Q: The target is a DUF1840 domain-containing protein from an unclassified Halothiobacillus, possibly just one domain of it, and the binder is a 94-residue minibinder.

Target: MPQINPDEENFIMVTFTCRADASITMSEKDAFSMLEIMGQDTIVPGSILEADVPEAFHRLEAAIDARNSANPVKESAEKDILKGTVHLAQALVDLFAAAVKNQCNVTWFESSSLI

Starting design: NKRRRELRRKLEKLIKSLPISEEAKKIAYEALAILVQDTRKNSLEGIEKKRKQGLEEIDFYREKYKSPEEKKSVEEAEKAFEKAYEIYRKEVLQ

Folding the sequences together gives this model.
């Protein structure tokens, strides 16, 4: 069942980080989804300055809460993309929570593949 | 928007190509990410403020890192960032 995806953007990775030693790495596709949720342009590299971090954190939390509060009836395959990113969004919430607590910027940049 | 993406990609590739440690590249990428934020009109004053913010991010590592290898990486990162800043400033202010 292993899949070989030589042309997928999952090969290109993006790391979100803050100086509180919090970081998370995800595919470029998933990173763009997170950036859209936070109201950011899907451009790498980029940053959210400390003053704006709480709003981005709130947007990310609200998106997770809206998903969790939606009707539990599973409707279509369209909801699968949200399932695939919910764990990444929760991990990013932890990074942003650390950034809020420590009043630090959040930055993201292209990282090499995991190899 | 195209030009913003191209310039950011060019600067990231510049840092990637430098013969410096991977830790130095990481620090430089973080400072670059702050430099290229698009929050206001591009003026010399605004670009200098973003440069200062990027240098402050590097200074965090300077205070945190103690070993000679870590200190070398911070120095390398600062030089890489300043090179990227010079290009960014020129291209934005044209």
């Amino acid at each position: 069942m292993p899949q070989i995806n030589p042309d997928e953007e999952n090969f290109i990775m993006v790391t979100f980080t803050c100086r509180a030693d919090a970081s998370i790495t995800m595919s470029e596709k998933d990173a763009f989804s997170m950036l859209e949720i936070m109201g950011q342009d899907t451009i790498v590299p980029g940053s959210i300055l400390e003053a704006d971090v709480p709003e981005a954190f709130h947007r990310l939390e609200a998106a997770i809460d809206a998903r969790n509060s939606a009707n539990p009836v599973k409707e279509s395959a369209e909801k699968d993309i949200l399932k695939g990113t919910v764990h990444l969004a929760q991990a990013l919430v932890d990074l942003f929570a650390a950034a809020v607590k420590n009043q630090c910027n959040v930055t993201w940049f292209e990282s090499s593949s995991l190899i | 928007n195209k030009r913003r993406r191209e310039l950011r990609r060019k600067l990231e590739k510049l840092i990637k190509s430098l013969p410096i440690s991977e830790e130095a590249k990481k620090i430089a990428y973080e400072a670059l990410a702050i430099l290229v934020q698009d929050t206001r009109k591009n003026s010399l004053e605004g670009i200098e403020k973003k440069r200062k913010q990027g240098l402050e991010e590097i200074d965090f590592y300077r205070e945190k890192y103690k070993s000679p290898e870590e200190k070398k990486s911070v120095e390398e990162a600062e030089k890489a960032f300043e090179k990227a800043y010079e290009i960014y400033r020129k291209e934005v202010l044209q």

How does the binder sit?

A: All structures and binding effects here are computed predictions, not laboratory measurements. The binder's first helix runs along the target's loop from Asp41 to Pro45 and reaches Glu110. Its second helix lies against strand residues including Gly46, Ser47, Thr107 and Phe109, and its third meets the target's Arg19.

Q: Give me a call on the binder mutations Ala33Trp and Glu57Tyr: keep, cut, or indifferent?

A: Cut; predicted binding worsens sharply against the starting design, our first reference. No reliable pose emerges. Ala33 sits against the target's Gly46 and Thr107, where tryptophan probably cannot fit, and tyrosine cannot replace Glu57's salt bridge to the target's Arg19. Either could be responsible.

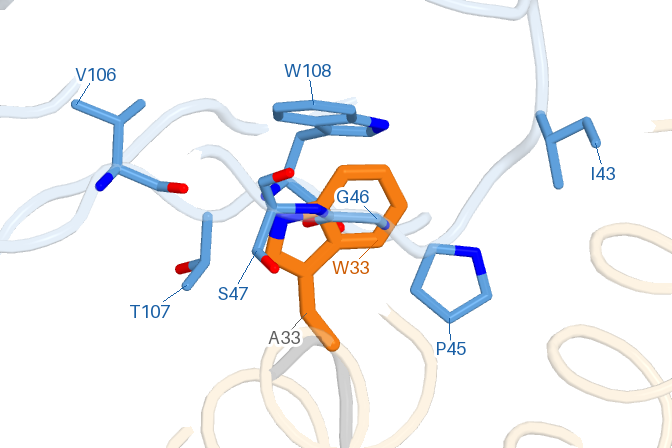
Ala33Trp is overlaid on the earlier pose near Gly46 and Thr107, with the old side chain gray, the new one orange and target residues blue. The close-ups each come from a single predicted structure, whose polar contacts are dashed; a bond that most other predictions lack is treated as absent in the text.

Q: Indicate whether Tyr29Phe with Gln37Asp raises, lowers, or preserves binding.

A: Lowers it, in the prediction. Phe29 still rests on the target's Phe109, but loop residue 37 leaves the target's Leu49 and only grazes Ser47. Binder Ile34 picks up Leu49, while Ala33 loses its backbone hydrogen bond to Ser47. Aspartate may be a poor neighbor for leucine, though the missing tyrosine hydroxyl could also matter.

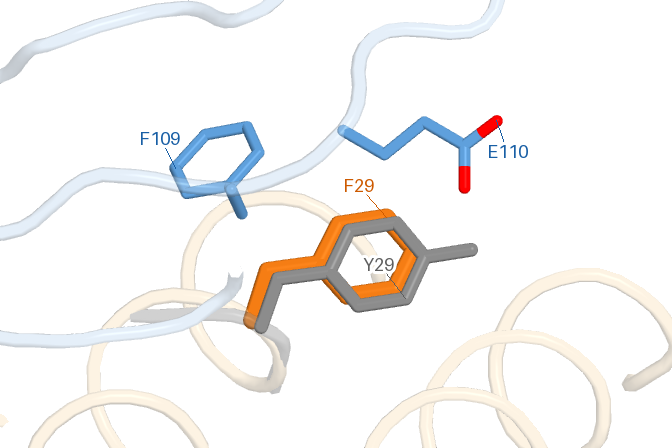
Tyr29Phe is shown beside the target's Phe109 and Glu110.

Q: Hypothetically, would Glu12Lys with Ala33Gly make the binder worse or better?

A: Much worse, as modelled. In the first helix, Lys12 turns a like-charge pairing with the target's Glu110 into a salt bridge, but loses the hydrogen bond to that residue's backbone and the contact with Pro45. Gly33 gives up the packing on Gly46 and Thr107, and glycine also tends to destabilize helices.

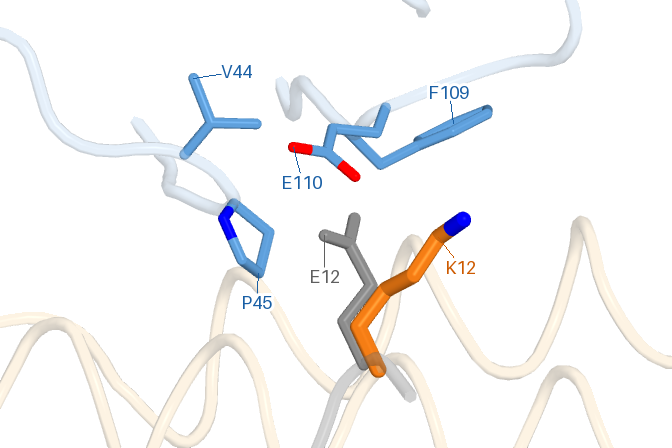
Glu12Lys is shown with the target's Pro45, Phe109 and Glu110.

Q: What is your call on Arg5Lys with Gln37Thr?

A: Keep; predicted binding improves, and this becomes the reference. Thr37 trades contact with the target's Leu49 for hydrogen bonds to Ser47 and its backbone, while Ala33's bond to Ser47 disappears. Lys5, in the first helix, drops arginine's contacts with the target's Thr42 and Ile43. Threonine's short reach and hydroxyl plausibly suit the strand, but neither mutation is tested alone.

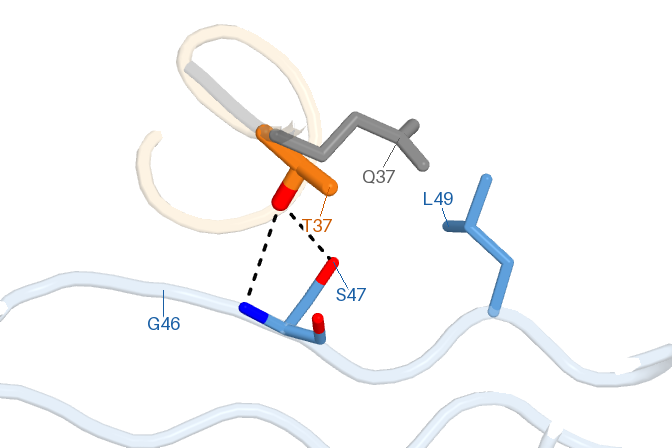
Gln37Thr is shown near the target's Gly46, Ser47 and Leu49.

Q: Do Ala33Ser, Arg40Phe, Phe60Asp and Tyr61Arg together raise, lower, or preserve binding?

A: They lower predicted binding greatly. Ser33 keeps its packing and adds a hydrogen bond to the target's Trp108 backbone. Asp60, in the third helix, adds a salt bridge to the target's Arg19, and binder Arg9 gains one to Glu28. Binder Phe40 and Arg61 make no lasting contact. These contacts leave the decline unexplained.

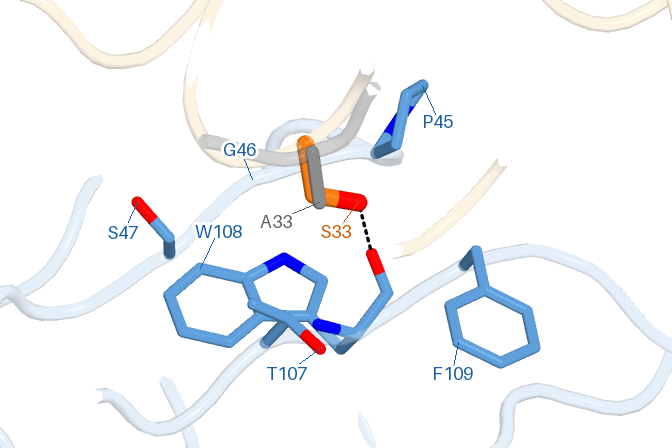
Ala33Ser is shown among the target's Gly46, Thr107 and Trp108.

Q: Would Glu12Asp, Ile34Asn, Glu57Thr and Tyr61Trp leave the binder worse or better?

A: Far worse, by prediction, and the pose shifts. Asp12 loses the target's Pro45 and Glu110, perhaps because it is too short. Polar Asn34 abandons isoleucine's packing on Leu49 and Thr107, Thr57 loses the bonds to Arg19 and Asn105, and Trp61 has no stable partner. Binder Lys26 reaches Phe109, but Ala33's packing is lost.

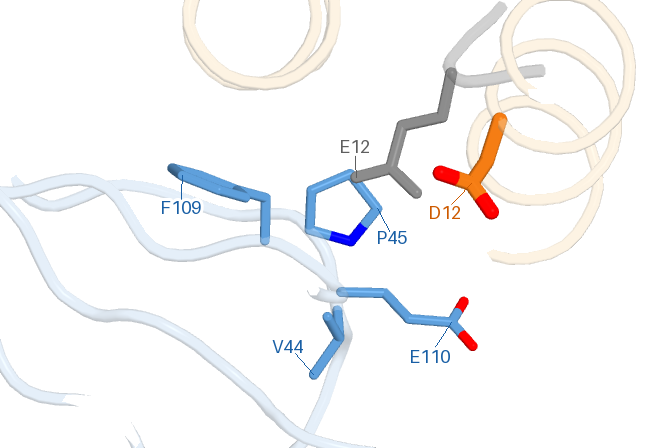
Glu12Asp is shown with the target's Pro45 and Glu110.

Q: Keep, cut, or indifferent on Ala33Val with Ile34Arg?

A: Cut; modelled binding worsens severely, with no dependable pose. Branched valine may crowd the target's Gly46 and Thr107, while arginine puts a charge where isoleucine covered Leu49 and Thr107.

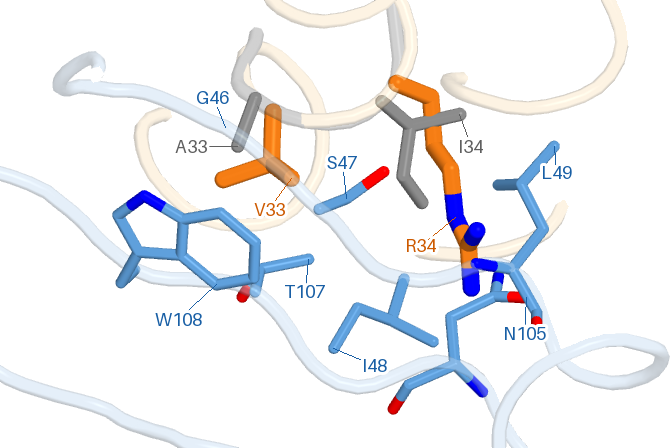
Ala33Val and Ile34Arg are overlaid on the earlier pose near the target's Gly46, Leu49 and Thr107.

Q: Indicate what Glu12Lys with Glu56Arg does to binding.

A: Lowers it a great deal, as computed. Lys12 again bridges to the target's Glu110 at the cost of the backbone hydrogen bond and Pro45 packing. Binder position 56, in the third helix, has no steady contact before or after. That points toward Lys12, suggesting that fit matters more here than opposite charge.

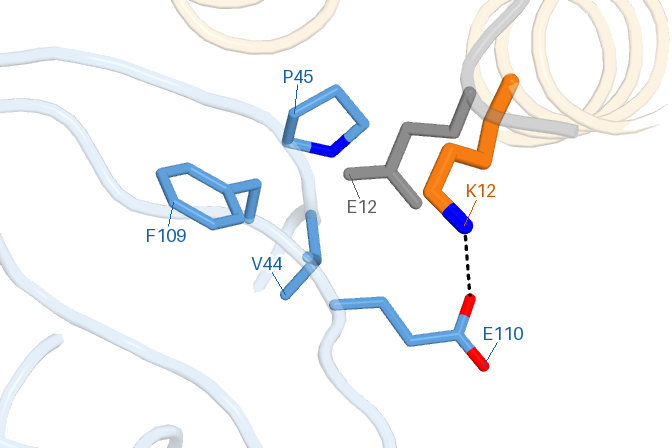
Glu12Lys is shown near the target's Val44, Pro45 and Glu110.

Q: Hypothetically, are Glu56Tyr and Glu57Leu a change for worse or better?

A: Much worse, in the model, which finds no convincing pose. Leucine can reproduce neither Glu57's salt bridge to the target's Arg19 nor its hydrogen bond to Asn105. Glu56 had no lasting contact to lose, though tyrosine could act indirectly.

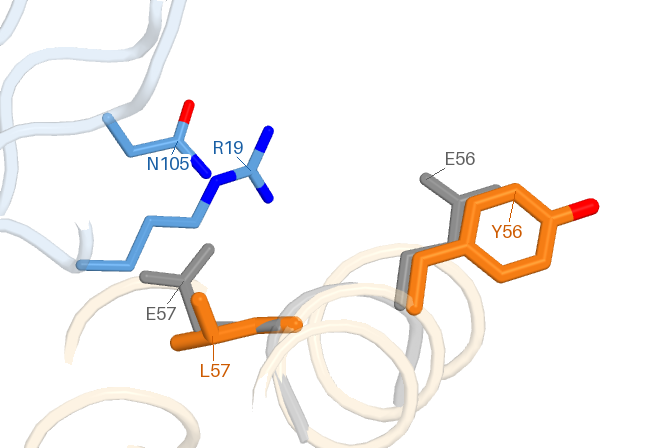
Glu57Leu and Glu56Tyr are overlaid on the earlier pose near the target's Arg19 and Asn105.

Q: Give me a call on Thr37Gln with Glu57Ala.

A: Cut; predicted binding falls steeply, and the pose is uncertain. The pair removes the threonine bonded to the target's Ser47 and the glutamate bonded to Arg19 and Asn105. The starting design holds a pose with Gln37, so Ala57 is the likelier cause.

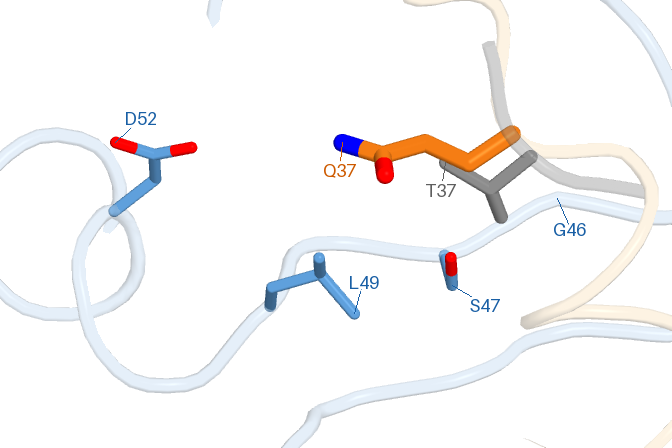
Thr37Gln is shown with the target's Ser47 and Leu49.

Q: Do Arg8Leu, Glu30Asp, Val36Ala and Tyr61Ile raise, lower, or preserve binding?

A: They lower it substantially, as predicted. In the first helix, Leu8 still touches the target's Pro45 but loses Ile43 and the hydrogen bond to Pro45's backbone. In the second, Asp30 moves from the target's Thr17 to Thr107, and Ala36 only skims the Pro45 that valine covered. Ile61 loses a faint contact with Arg19. Thinner packing around the proline may contribute.

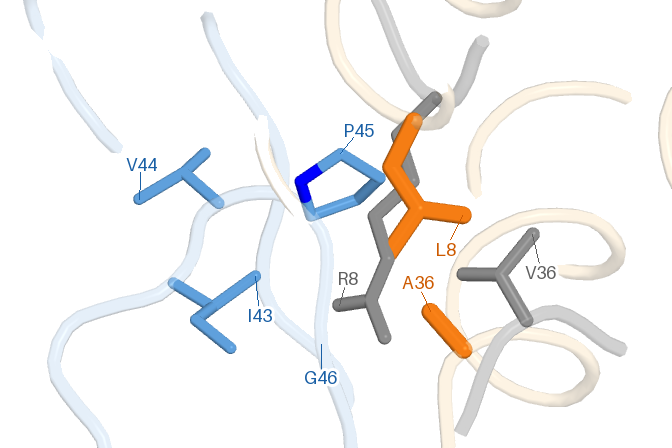
Arg8Leu and Val36Ala are shown around the target's Ile43 and Pro45.

Q: Would Arg8Ala with Arg9Tyr make the binder worse or better?

A: Better, as modelled, so this is the new reference. Ala8 keeps only the contact with the target's Pro45, and Tyr9 brushes Val44, Pro45 and Glu110. Binder Lys5 now meets Ile43, Lys13 forms a salt bridge with Glu110, and Glu30 reaches Phe109, although Glu57 loses its bridge to Arg19. A small residue at position 8 may let the helix settle more favorably.

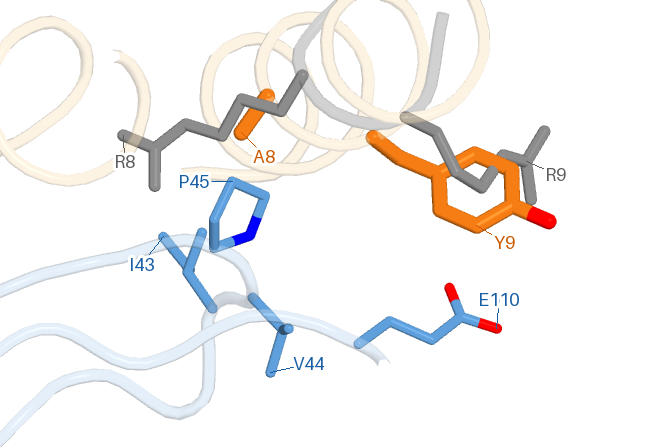
Arg8Ala and Arg9Tyr are shown by the target's Val44, Pro45 and Glu110.

Q: Keep, cut, or indifferent on Arg4Val with Glu57Leu?

A: Cut; expected binding worsens greatly. Val4, early in the first helix, loses arginine's salt bridge to the target's Asp41 and its packing on Ile43. Leu57 loses the hydrogen bond to Asn105, and binder Ile34 leaves Leu49. Both mutations remove polar links that hydrocarbon side chains cannot supply.

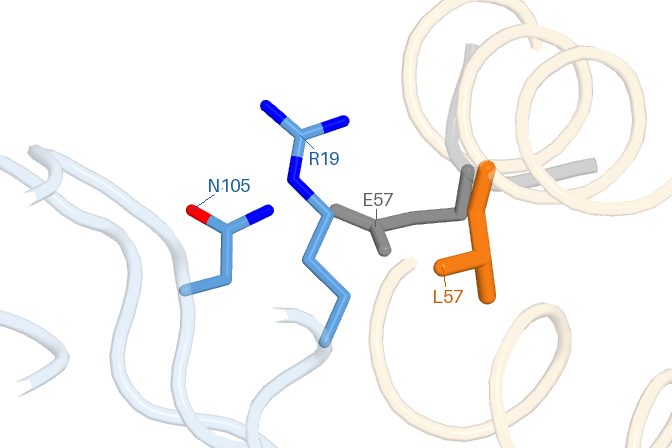
Glu57Leu is shown near the target's Arg19 and Asn105.

Q: Indicate whether Glu12Gln, Lys13Arg, Ser17Ala and Glu30Gln raise, lower, or preserve binding.

A: They raise predicted binding, and all carry forward into the reference. Gln12 keeps the packing on the target's Pro45 and Glu110 and the backbone hydrogen bond, adds Phe109, and sheds the like charge. Arg13 maintains the bridge to Glu110, Gln30 stays on the target's Thr17 but leaves Phe109, and binder Ala17 makes no steady contact. Removing repulsion while keeping glutamate's shape is a plausible reason, though it is not isolated.

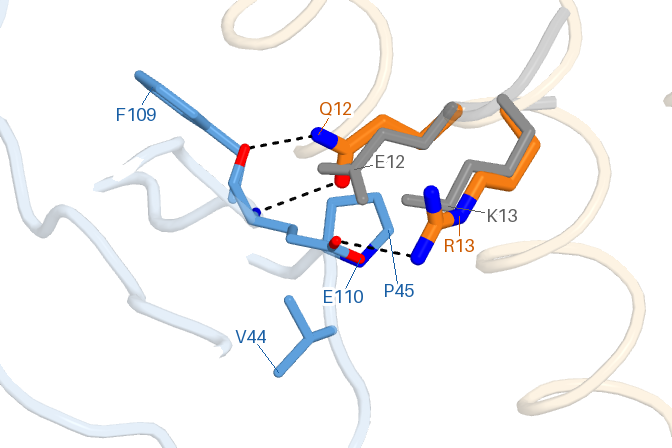
Glu12Gln and Lys13Arg are shown with the target's Pro45, Phe109 and Glu110.

Q: Hypothetically, would Tyr9Trp with Arg13Gln be worse or better?

A: Neither; predicted binding is about the same, and the reference stands. Trp9 grazes the same target residues as tyrosine, and Gln13 replaces the salt bridge to Glu110 with a hydrogen bond. A neutral polar partner appears sufficient there.

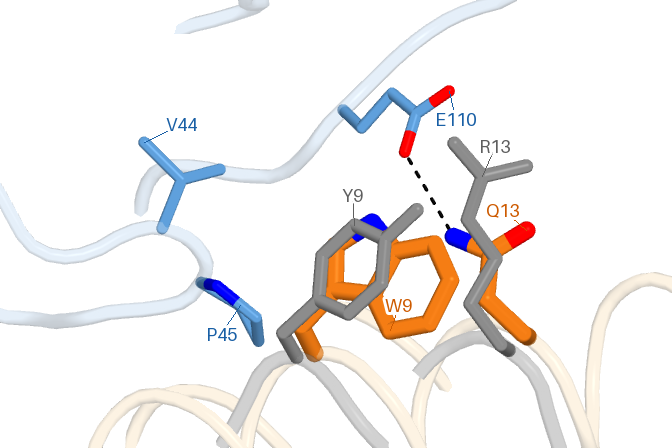
Tyr9Trp and Arg13Gln are shown beside the target's Val44, Pro45 and Glu110.

Q: Your call on Tyr29Phe with Ala33Asn?

A: Cut; computed binding worsens sharply, and no trustworthy pose remains. Asparagine may be too bulky and polar for the spot against the target's Gly46 and Thr107. Phe29 kept its Phe109 contact in an earlier round, but that design also fared worse, so it cannot be cleared.

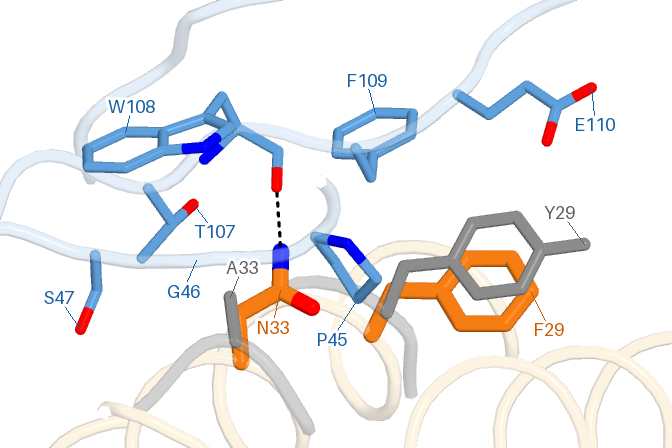
Ala33Asn and Tyr29Phe are shown near the target's Gly46, Thr107 and Phe109.

Q: Do Ala8Leu, Gln12Leu, Arg13Ile and Lys16Ala raise, lower, or preserve binding?

A: They lower it heavily, in the prediction. Leu12 still touches the target's Glu110 but loses the hydrogen bond, Pro45 and Phe109. Ile13 loses the salt bridge, and binder position 16 stays out of steady contact. Leu8 remains on Pro45, yet binder Arg4 and Lys5 lose their links to Asp41 and Ile43, perhaps because leucine nudges the helix away.

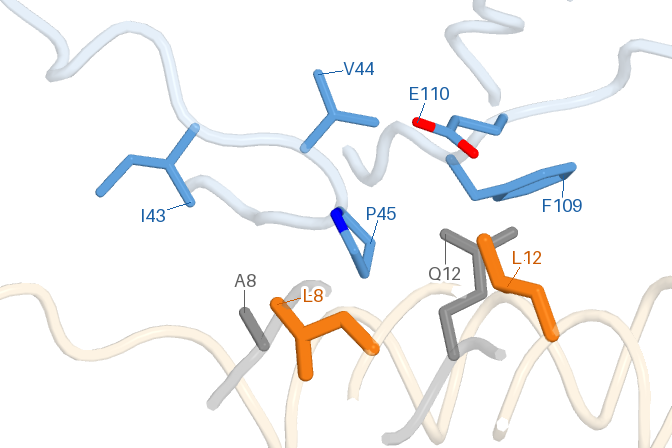
Gln12Leu and Ala8Leu are shown with the target's Ile43, Pro45 and Glu110.

Q: Which design comes out best?

A: The last reference, carrying Arg5Lys, Arg8Ala, Arg9Tyr, Glu12Gln, Lys13Arg, Ser17Ala, Glu30Gln and Gln37Thr. It is predicted to bind far better than the start, with a confidently modelled interface.

Final design: NKRRKELAYKLQRLIKALPISEEAKKIAYQALAILVTDTRKNSLEGIEKKRKQGLEEIDFYREKYKSPEEKKSVEEAEKAFEKAYEIYRKEVLQ

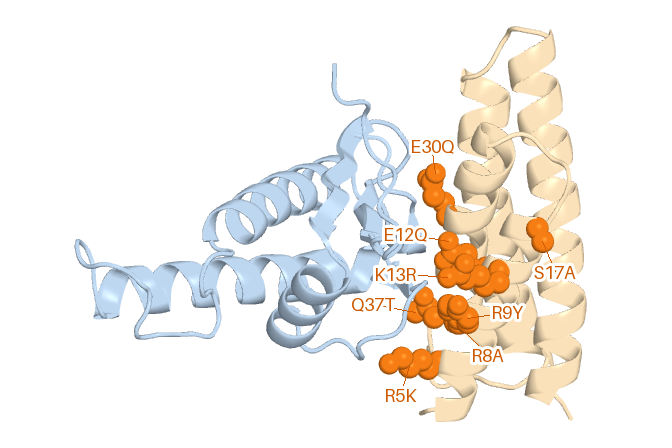
The final complex shows the target in pale blue, the binder in pale orange and side chains that differ from the start as orange spheres.

Q: What does this target want from a binder?

A: The predictions favor close packing bordered by well-placed polar groups, though mutations always come in combination, so single-position preferences are inferences. Binder Ala8, Leu32 and Val36 cover the target's Pro45, Ala33 fits against Gly46 and Thr107, Ile34 covers Leu49, and Tyr29 meets Phe109.

Around that core, the predictions favor neutral Gln12 bonded to the target's Glu110 backbone, a hydrogen-bond donor at binder position 13, and Thr37 against the target's Ser47. They also favor keeping binder Arg4 by Asp41 and Glu57 by Asn105.

They argue against replacing Ala33 or Glu57, since every such variant fares far worse, and against lysine, aspartate or leucine at position 12, leucine at 8, and polar residues at 34. An added salt bridge is not enough when the design gives up packing and backbone hydrogen bonds to make it.